# Designing a minibinder for a zinc finger protein

The target is a zinc finger domain-containing protein from Eubacteriales.

Target sequence, possibly a single domain: MDQVVFCQSCGMPLESDDVKGTEKDGSKSECYCSYCYQNGGFTQDITMDEMIEINLNYLDEWNKGAEQKVTVEQAREQLRQFLPTLKRWQP

Starting binder: QNNLQKILNFFMIIFMSIAQFAQAALKGKGKKGKAKKVLKRLRRRLRLFKKLVKKYLKNNPDPDEEIRELALEVFKEMVEVLEEEDQ

All structures and binding effects described here are computed, not measured.

## 1. p.Met16Val

Q: In the starting binder, our first reference, Met16 on helix 1 touches target Asn55, Tyr58, Leu59 and Leu79. What does p.Met16Val do?

A: The variant ranks lower and is dropped. It has no reliable modelled pose, but short, branched valine probably cannot match methionine's reach.

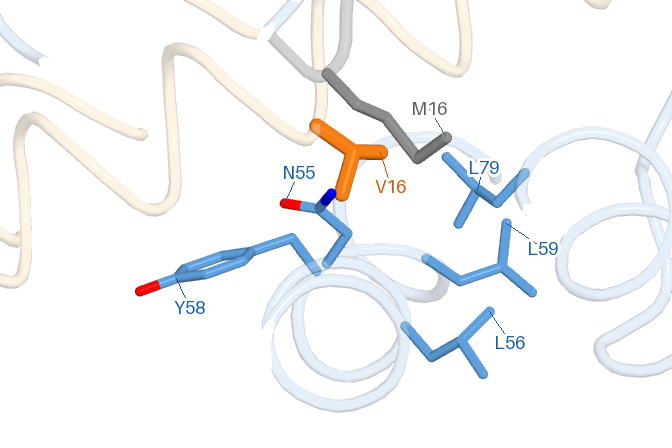
Substitution p.Met16Val near target Tyr58 and Leu59, with the old side chain gray, the new one orange and target residues blue. Here and below, any dashes link polar atoms that lie close in one sampled model; the text goes by what most predictions agree on, which may be fewer bonds.

## 2. p.Gln20Ile

Q: One turn along, binder Gln20 lies against target Tyr35, Ile54 and Tyr58. How does p.Gln20Ile fare?

A: It comes out behind in the prediction, so glutamine stays. Its placement is uncertain; branching near the backbone may fit poorly beside the tyrosines.

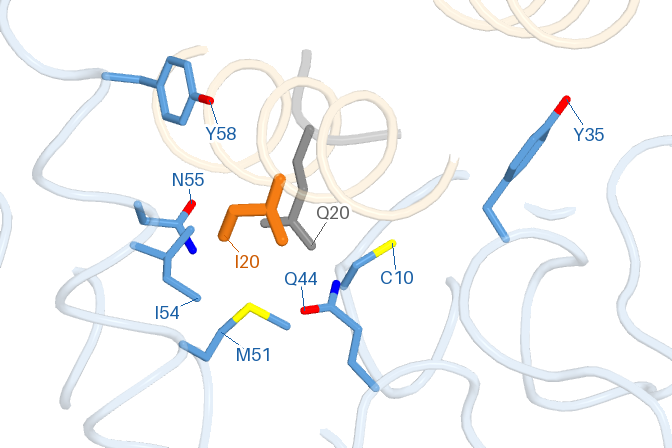
Substitution p.Gln20Ile with target Tyr35, Ile54 and Tyr58.

## 3. p.Met12Glu

Q: Binder Met12, also on helix 1, contacts target Trp62, Val70, Ala75 and Gln78. What follows from p.Met12Glu?

A: Glutamate ranks lower, and the reference stands. No dependable pose emerges, but burying a charge in this largely nonpolar patch is probably costly.

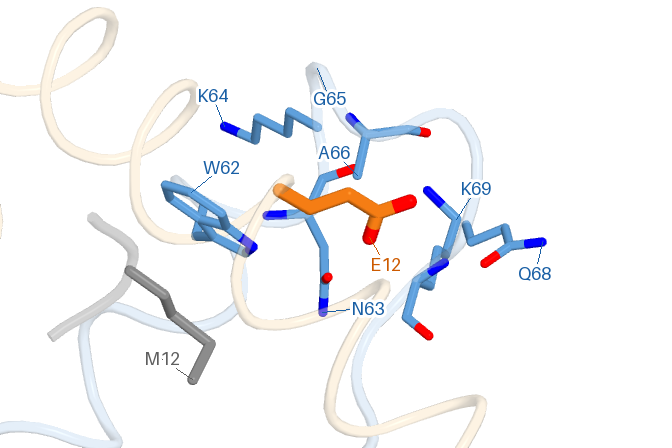
Substitution p.Met12Glu, overlaid on the reference pose, with target Trp62, Asn63 and Lys64.

## 4. p.Met12Tyr

Q: What if p.Met12Tyr replaces that same methionine beside target Trp62 and Val70?

A: This variant comes out behind in the prediction and is discarded. Its contacts are unresolved, though a rigid ring may not fit where a flexible chain does.

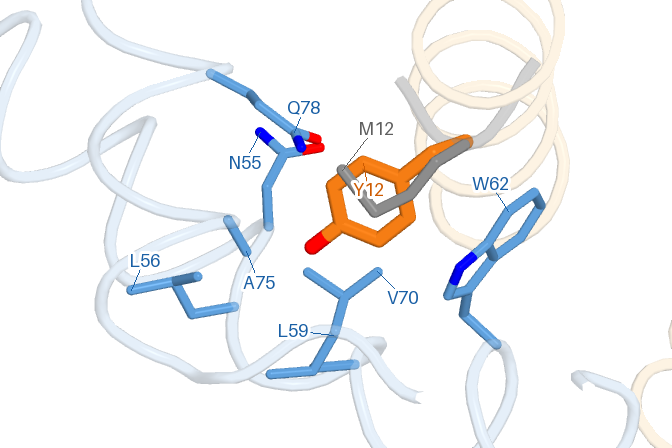
Substitution p.Met12Tyr with target Trp62, Val70, Ala75 and Gln78.

## 5. p.Phe10Leu/p.Phe21Tyr

Q: On helix 1, binder Phe10 touches target Phe6, while binder Phe21 meets target Met12, Val19, Cys33 and Tyr35. Where does p.Phe10Leu/p.Phe21Tyr rank?

A: It ranks higher and becomes the reference. Leu10 only grazes target Phe82; Tyr21 keeps the ring's contacts and adds a hydrogen bond to target Ser34. That bond may help, but neither substitution is tested alone.

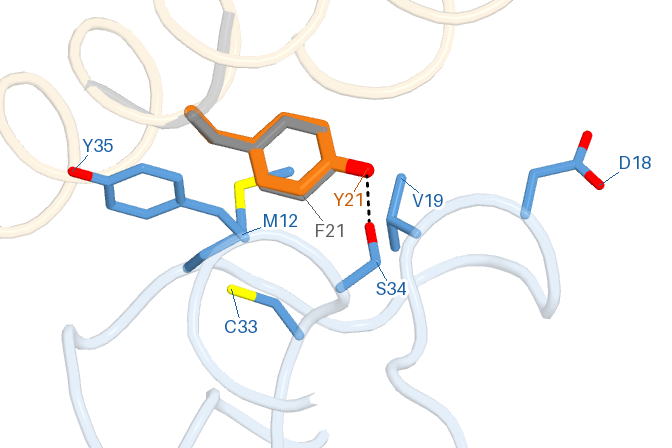
Substitution p.Phe21Tyr with target Met12, Cys33, Ser34 and Tyr35.

## 6. p.Glu83Val

Q: Binder Glu83 on helix 3 hydrogen-bonds to target Ser16 and sits near target Asp18. What happens with p.Glu83Val?

A: Valine comes out ahead in the prediction and is kept. It rests against Asp18, and binder Ile14 picks up target Gly11. Relieving repulsion between negative charges plausibly outweighs the lost hydrogen bond.

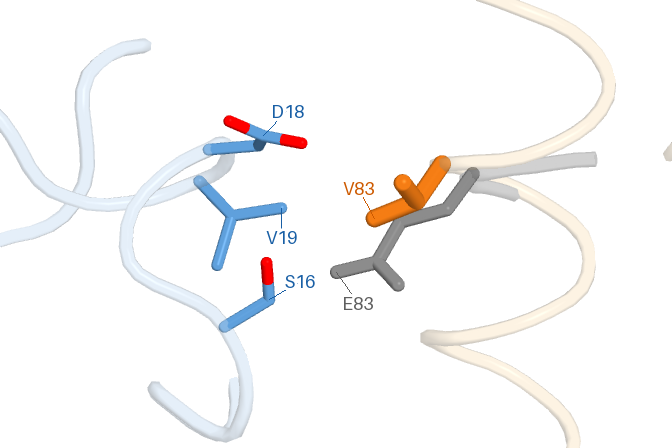
Substitution p.Glu83Val with target Ser16, Asp18 and Val19.

## 7. p.Ile13Trp

Q: Binder Ile13 on helix 1 nestles against target Gln78, Leu79 and Phe82. How does p.Ile13Trp compare?

A: It ranks far lower, so isoleucine remains. The binder cannot be placed reliably, perhaps because tryptophan is too bulky for this space.

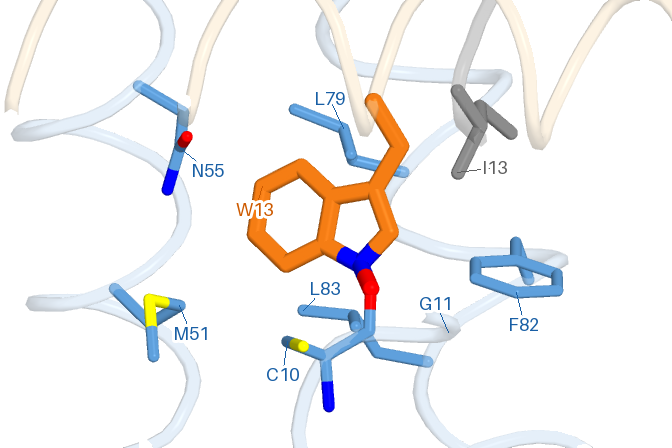
Substitution p.Ile13Trp with target Leu79, Phe82 and Leu83.

## 8. p.Val79Tyr

Q: On helix 3, binder Val79 touches target Pro13, Glu15 and Val19. What comes of p.Val79Tyr?

A: The variant comes out far behind in the prediction and is set aside. With no trustworthy pose, crowding by the large ring is only a guess.

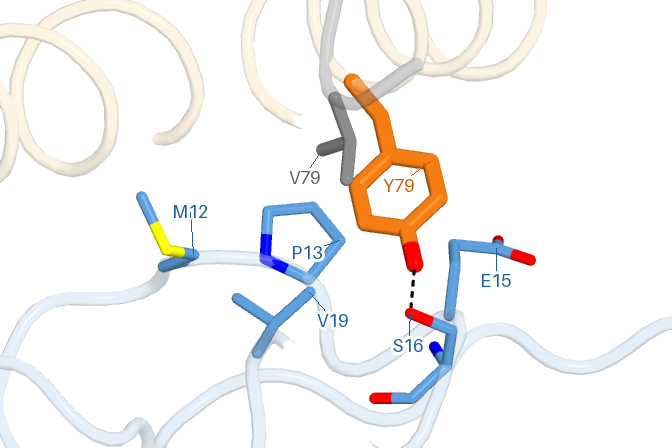
Substitution p.Val79Tyr with target Pro13, Glu15 and Val19.

## 9. p.Ala24His

Q: Binder Ala24, late in helix 1, contacts target Tyr35. What is the effect of p.Ala24His?

A: Histidine ranks higher and is carried forward. Its partner is still Tyr35, so the contacts alone offer no explanation, though its ring may cover more of the tyrosine.

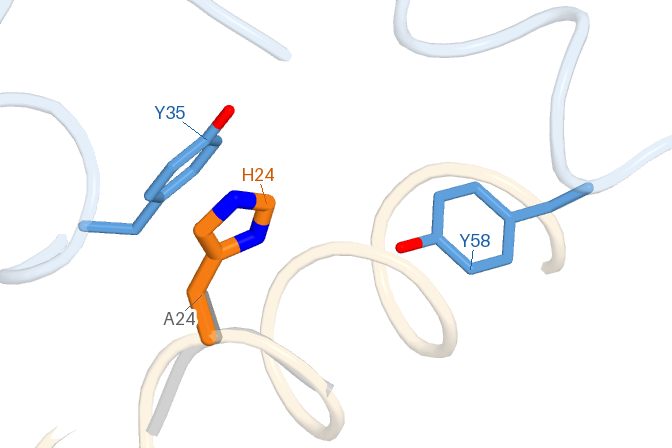
Substitution p.Ala24His with target Tyr35 and Tyr58.

## 10. p.Met12Ala

Q: Binder Met12 still sits among target Trp62, Val70, Ala75 and Gln78. Where does p.Met12Ala land?

A: It ranks far lower, leaving the reference unchanged. Its pose is uncertain, but alanine probably leaves empty a space that a longer chain fills.

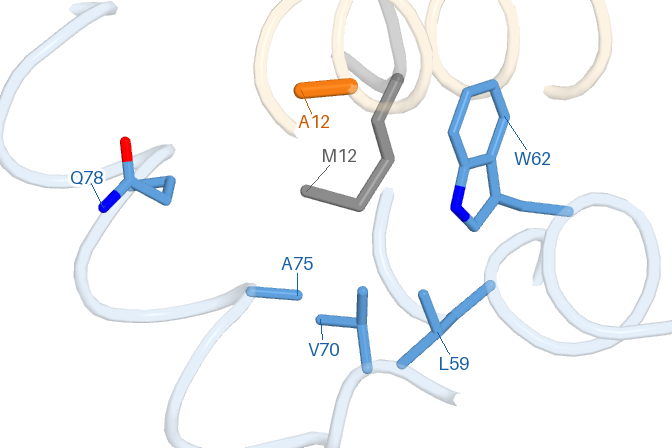
Substitution p.Met12Ala, overlaid on the reference pose, with target Trp62, Val70, Ala75 and Gln78.

## 11. p.Lys50Gln

Q: Binder Lys50 on helix 2 leans on target Trp62. What does p.Lys50Gln change?

A: It comes out ahead in the prediction, giving a new reference. Gln50 touches target Ala66 and hydrogen-bonds to the backbone of target Gly65 and Glu67, likely securing that stretch. Binder Leu46 gains target Gly65, while binder Met16 and Gln20 lose target Leu79 and Ile54, respectively.

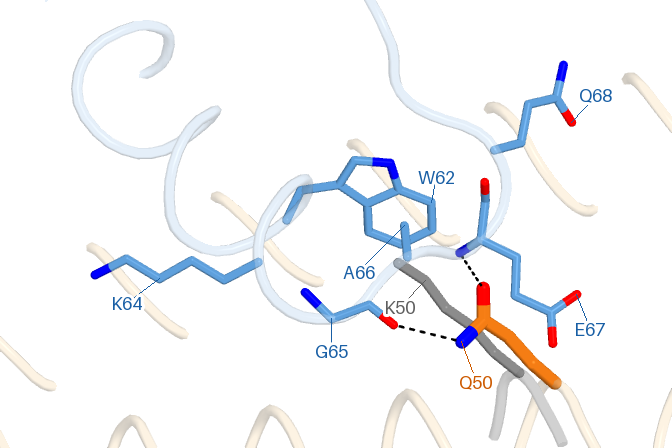
Substitution p.Lys50Gln with target Trp62, Gly65, Ala66 and Glu67.

## 12. p.Ile14Ala/p.Leu72Ala/p.Asp86Leu

Q: Binder Ile14 on helix 1 touches target Phe6, Gly11, Pro13 and Phe82. On binder helix 3, Leu72 meets target Val4, and Asp86 has no lasting partner. How does p.Ile14Ala/p.Leu72Ala/p.Asp86Leu fare?

A: The trio ranks higher and is kept. Ala14 retains only Pro13, Ala72 brushes target Met1 and Val4, and Leu86 remains unengaged. Binder Leu10, Ser17 and Arg68 gain target Phe6, Met12 and Met1, respectively, while binder Val79 loses Pro13. Smaller side chains may let the helices settle closer, but no single substitution can be credited.

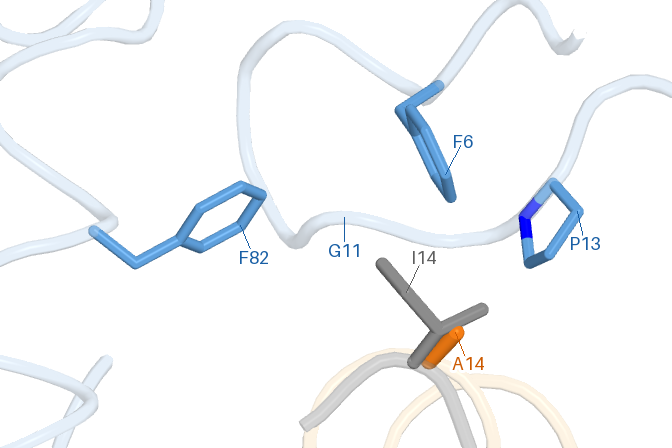
Substitution p.Ile14Ala with target Phe6, Gly11, Pro13 and Phe82.

## 13. p.Val79Ala

Q: Binder Val79 now contacts target Glu15 and Val19. What about p.Val79Ala?

A: Alanine comes out far behind in the prediction, so valine stays. Ala79 reaches only Glu15, although binder Gln20 gains a hydrogen bond to target Tyr35 and binder Arg47 meets target Gly65. Together with the tyrosine variant, this suggests a site suited to intermediate size.

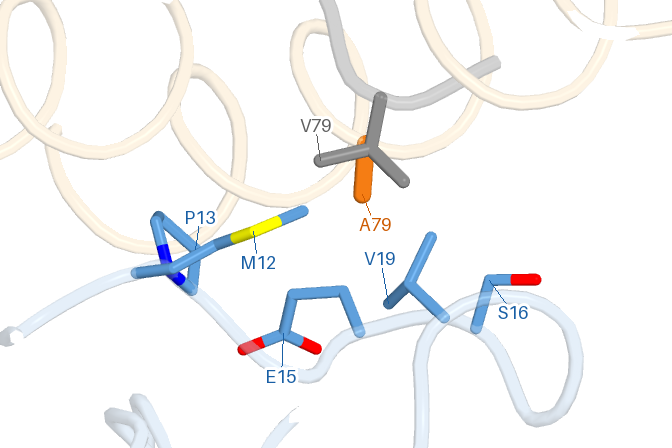
Substitution p.Val79Ala with target Pro13, Glu15 and Val19.

## 14. p.Ile7Leu

Q: Binder Ile7 on helix 1 just skims target Met1. Where does p.Ile7Leu rank?

A: It ranks lower and is dropped. Leu7 has no persistent target contact. Binder Leu10, Ile13 and Leu46 lose target Phe6, Gln78 and Gly65, respectively, while binder Met16 and Arg43 gain contacts. These scattered shifts give no clear cause.

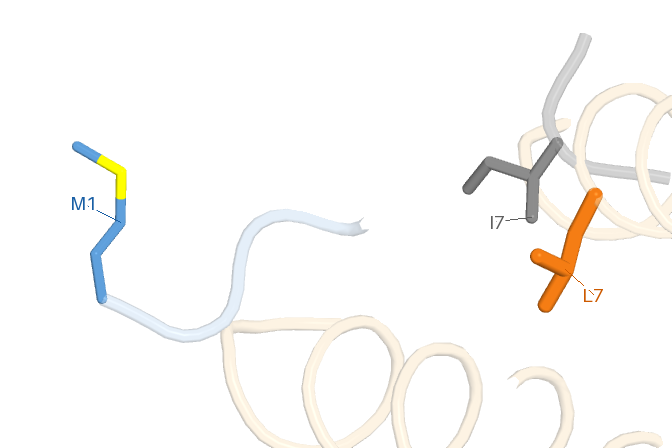
Substitution p.Ile7Leu with target Met1.

## 15. p.Leu8Tyr/p.Arg68Ala

Q: Binder Leu8 on helix 1 lacks a regular target partner; binder Arg68 on helix 3 touches target Met1, their backbones hydrogen-bonded. What does p.Leu8Tyr/p.Arg68Ala do?

A: It comes out about level, and the reference stands. Tyr8 finds no stable partner, Ala68 touches Met1 without the hydrogen bond, and binder Arg47 gains target Gly65. Both substitutions may matter little, or their effects may cancel.

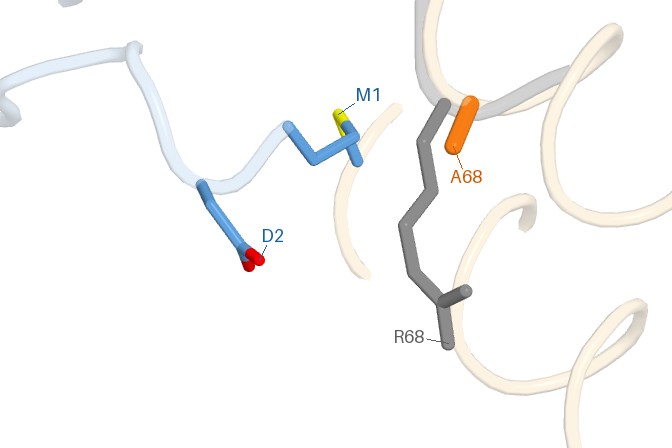
Substitution p.Arg68Ala with target Met1 and Asp2.

## 16. p.Met12Gln/p.Gln23Lys/p.Lys54Arg

Q: Binder Met12 contacts target Trp62, Val70, Ala75 and Gln78. Binder Gln23 on helix 1 touches target Tyr58, and binder Lys54 on helix 2 forms a salt bridge with target Glu67. How does p.Met12Gln/p.Gln23Lys/p.Lys54Arg compare?

A: It ranks about the same and is not adopted. Gln12 keeps Trp62 and Val70 and hydrogen-bonds to Gln78; Lys23 and Arg54 preserve their predecessors' contacts. Binder Ala19 shifts from target Tyr58 to Glu61. Neutral, flexible glutamine may stand in for methionine, though the accompanying substitutions could mask a cost.

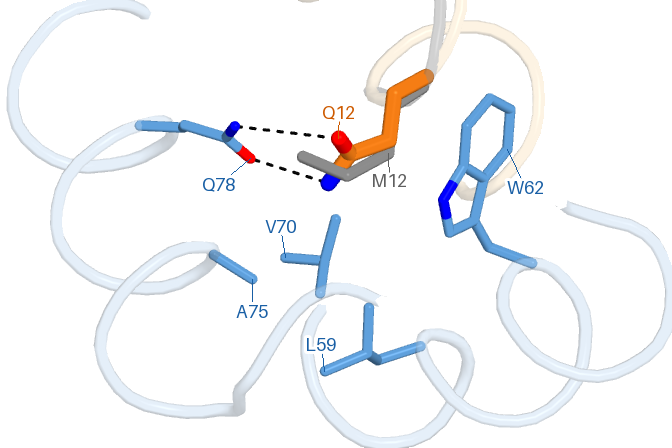
Substitution p.Met12Gln with target Trp62, Val70 and Gln78.

## The final design and what the target wants

Variant 12 is the overall best, ranking far higher than the start. It carries p.Phe10Leu/p.Ile14Ala/p.Phe21Tyr/p.Ala24His/p.Lys50Gln/p.Leu72Ala/p.Glu83Val/p.Asp86Leu.

Final binder: QNNLQKILNLFMIAFMSIAQYAQHALKGKGKKGKAKKVLKRLRRRLRLFQKLVKKYLKNNPDPDEEIRELAAEVFKEMVEVLVEELQ

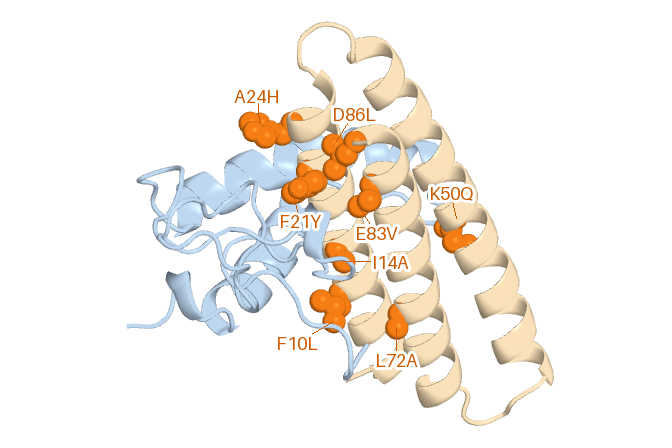
The final complex, with the target pale blue, the binder pale orange and side chains that differ from the start as orange spheres.

The predictions favor an interface carried by binder helix 1: a long, flexible, uncharged side chain at 12, isoleucine at 13, methionine at 16, glutamine at 20, and rings at 21 and 24 against target Tyr35. Leucine at 10 and alanine at 14 are supported only in combination with other substitutions. On the binder's remaining helices, the predictions prefer an amide at 50 that bonds to the target backbone, valine's size at 79, and an uncharged residue at 83.

They disfavor large aromatics at binder positions 12, 13 and 79, shortened side chains at 12, 16 and 79, isoleucine at 20, leucine at 7, and negative charge at 12 or beside target Asp18.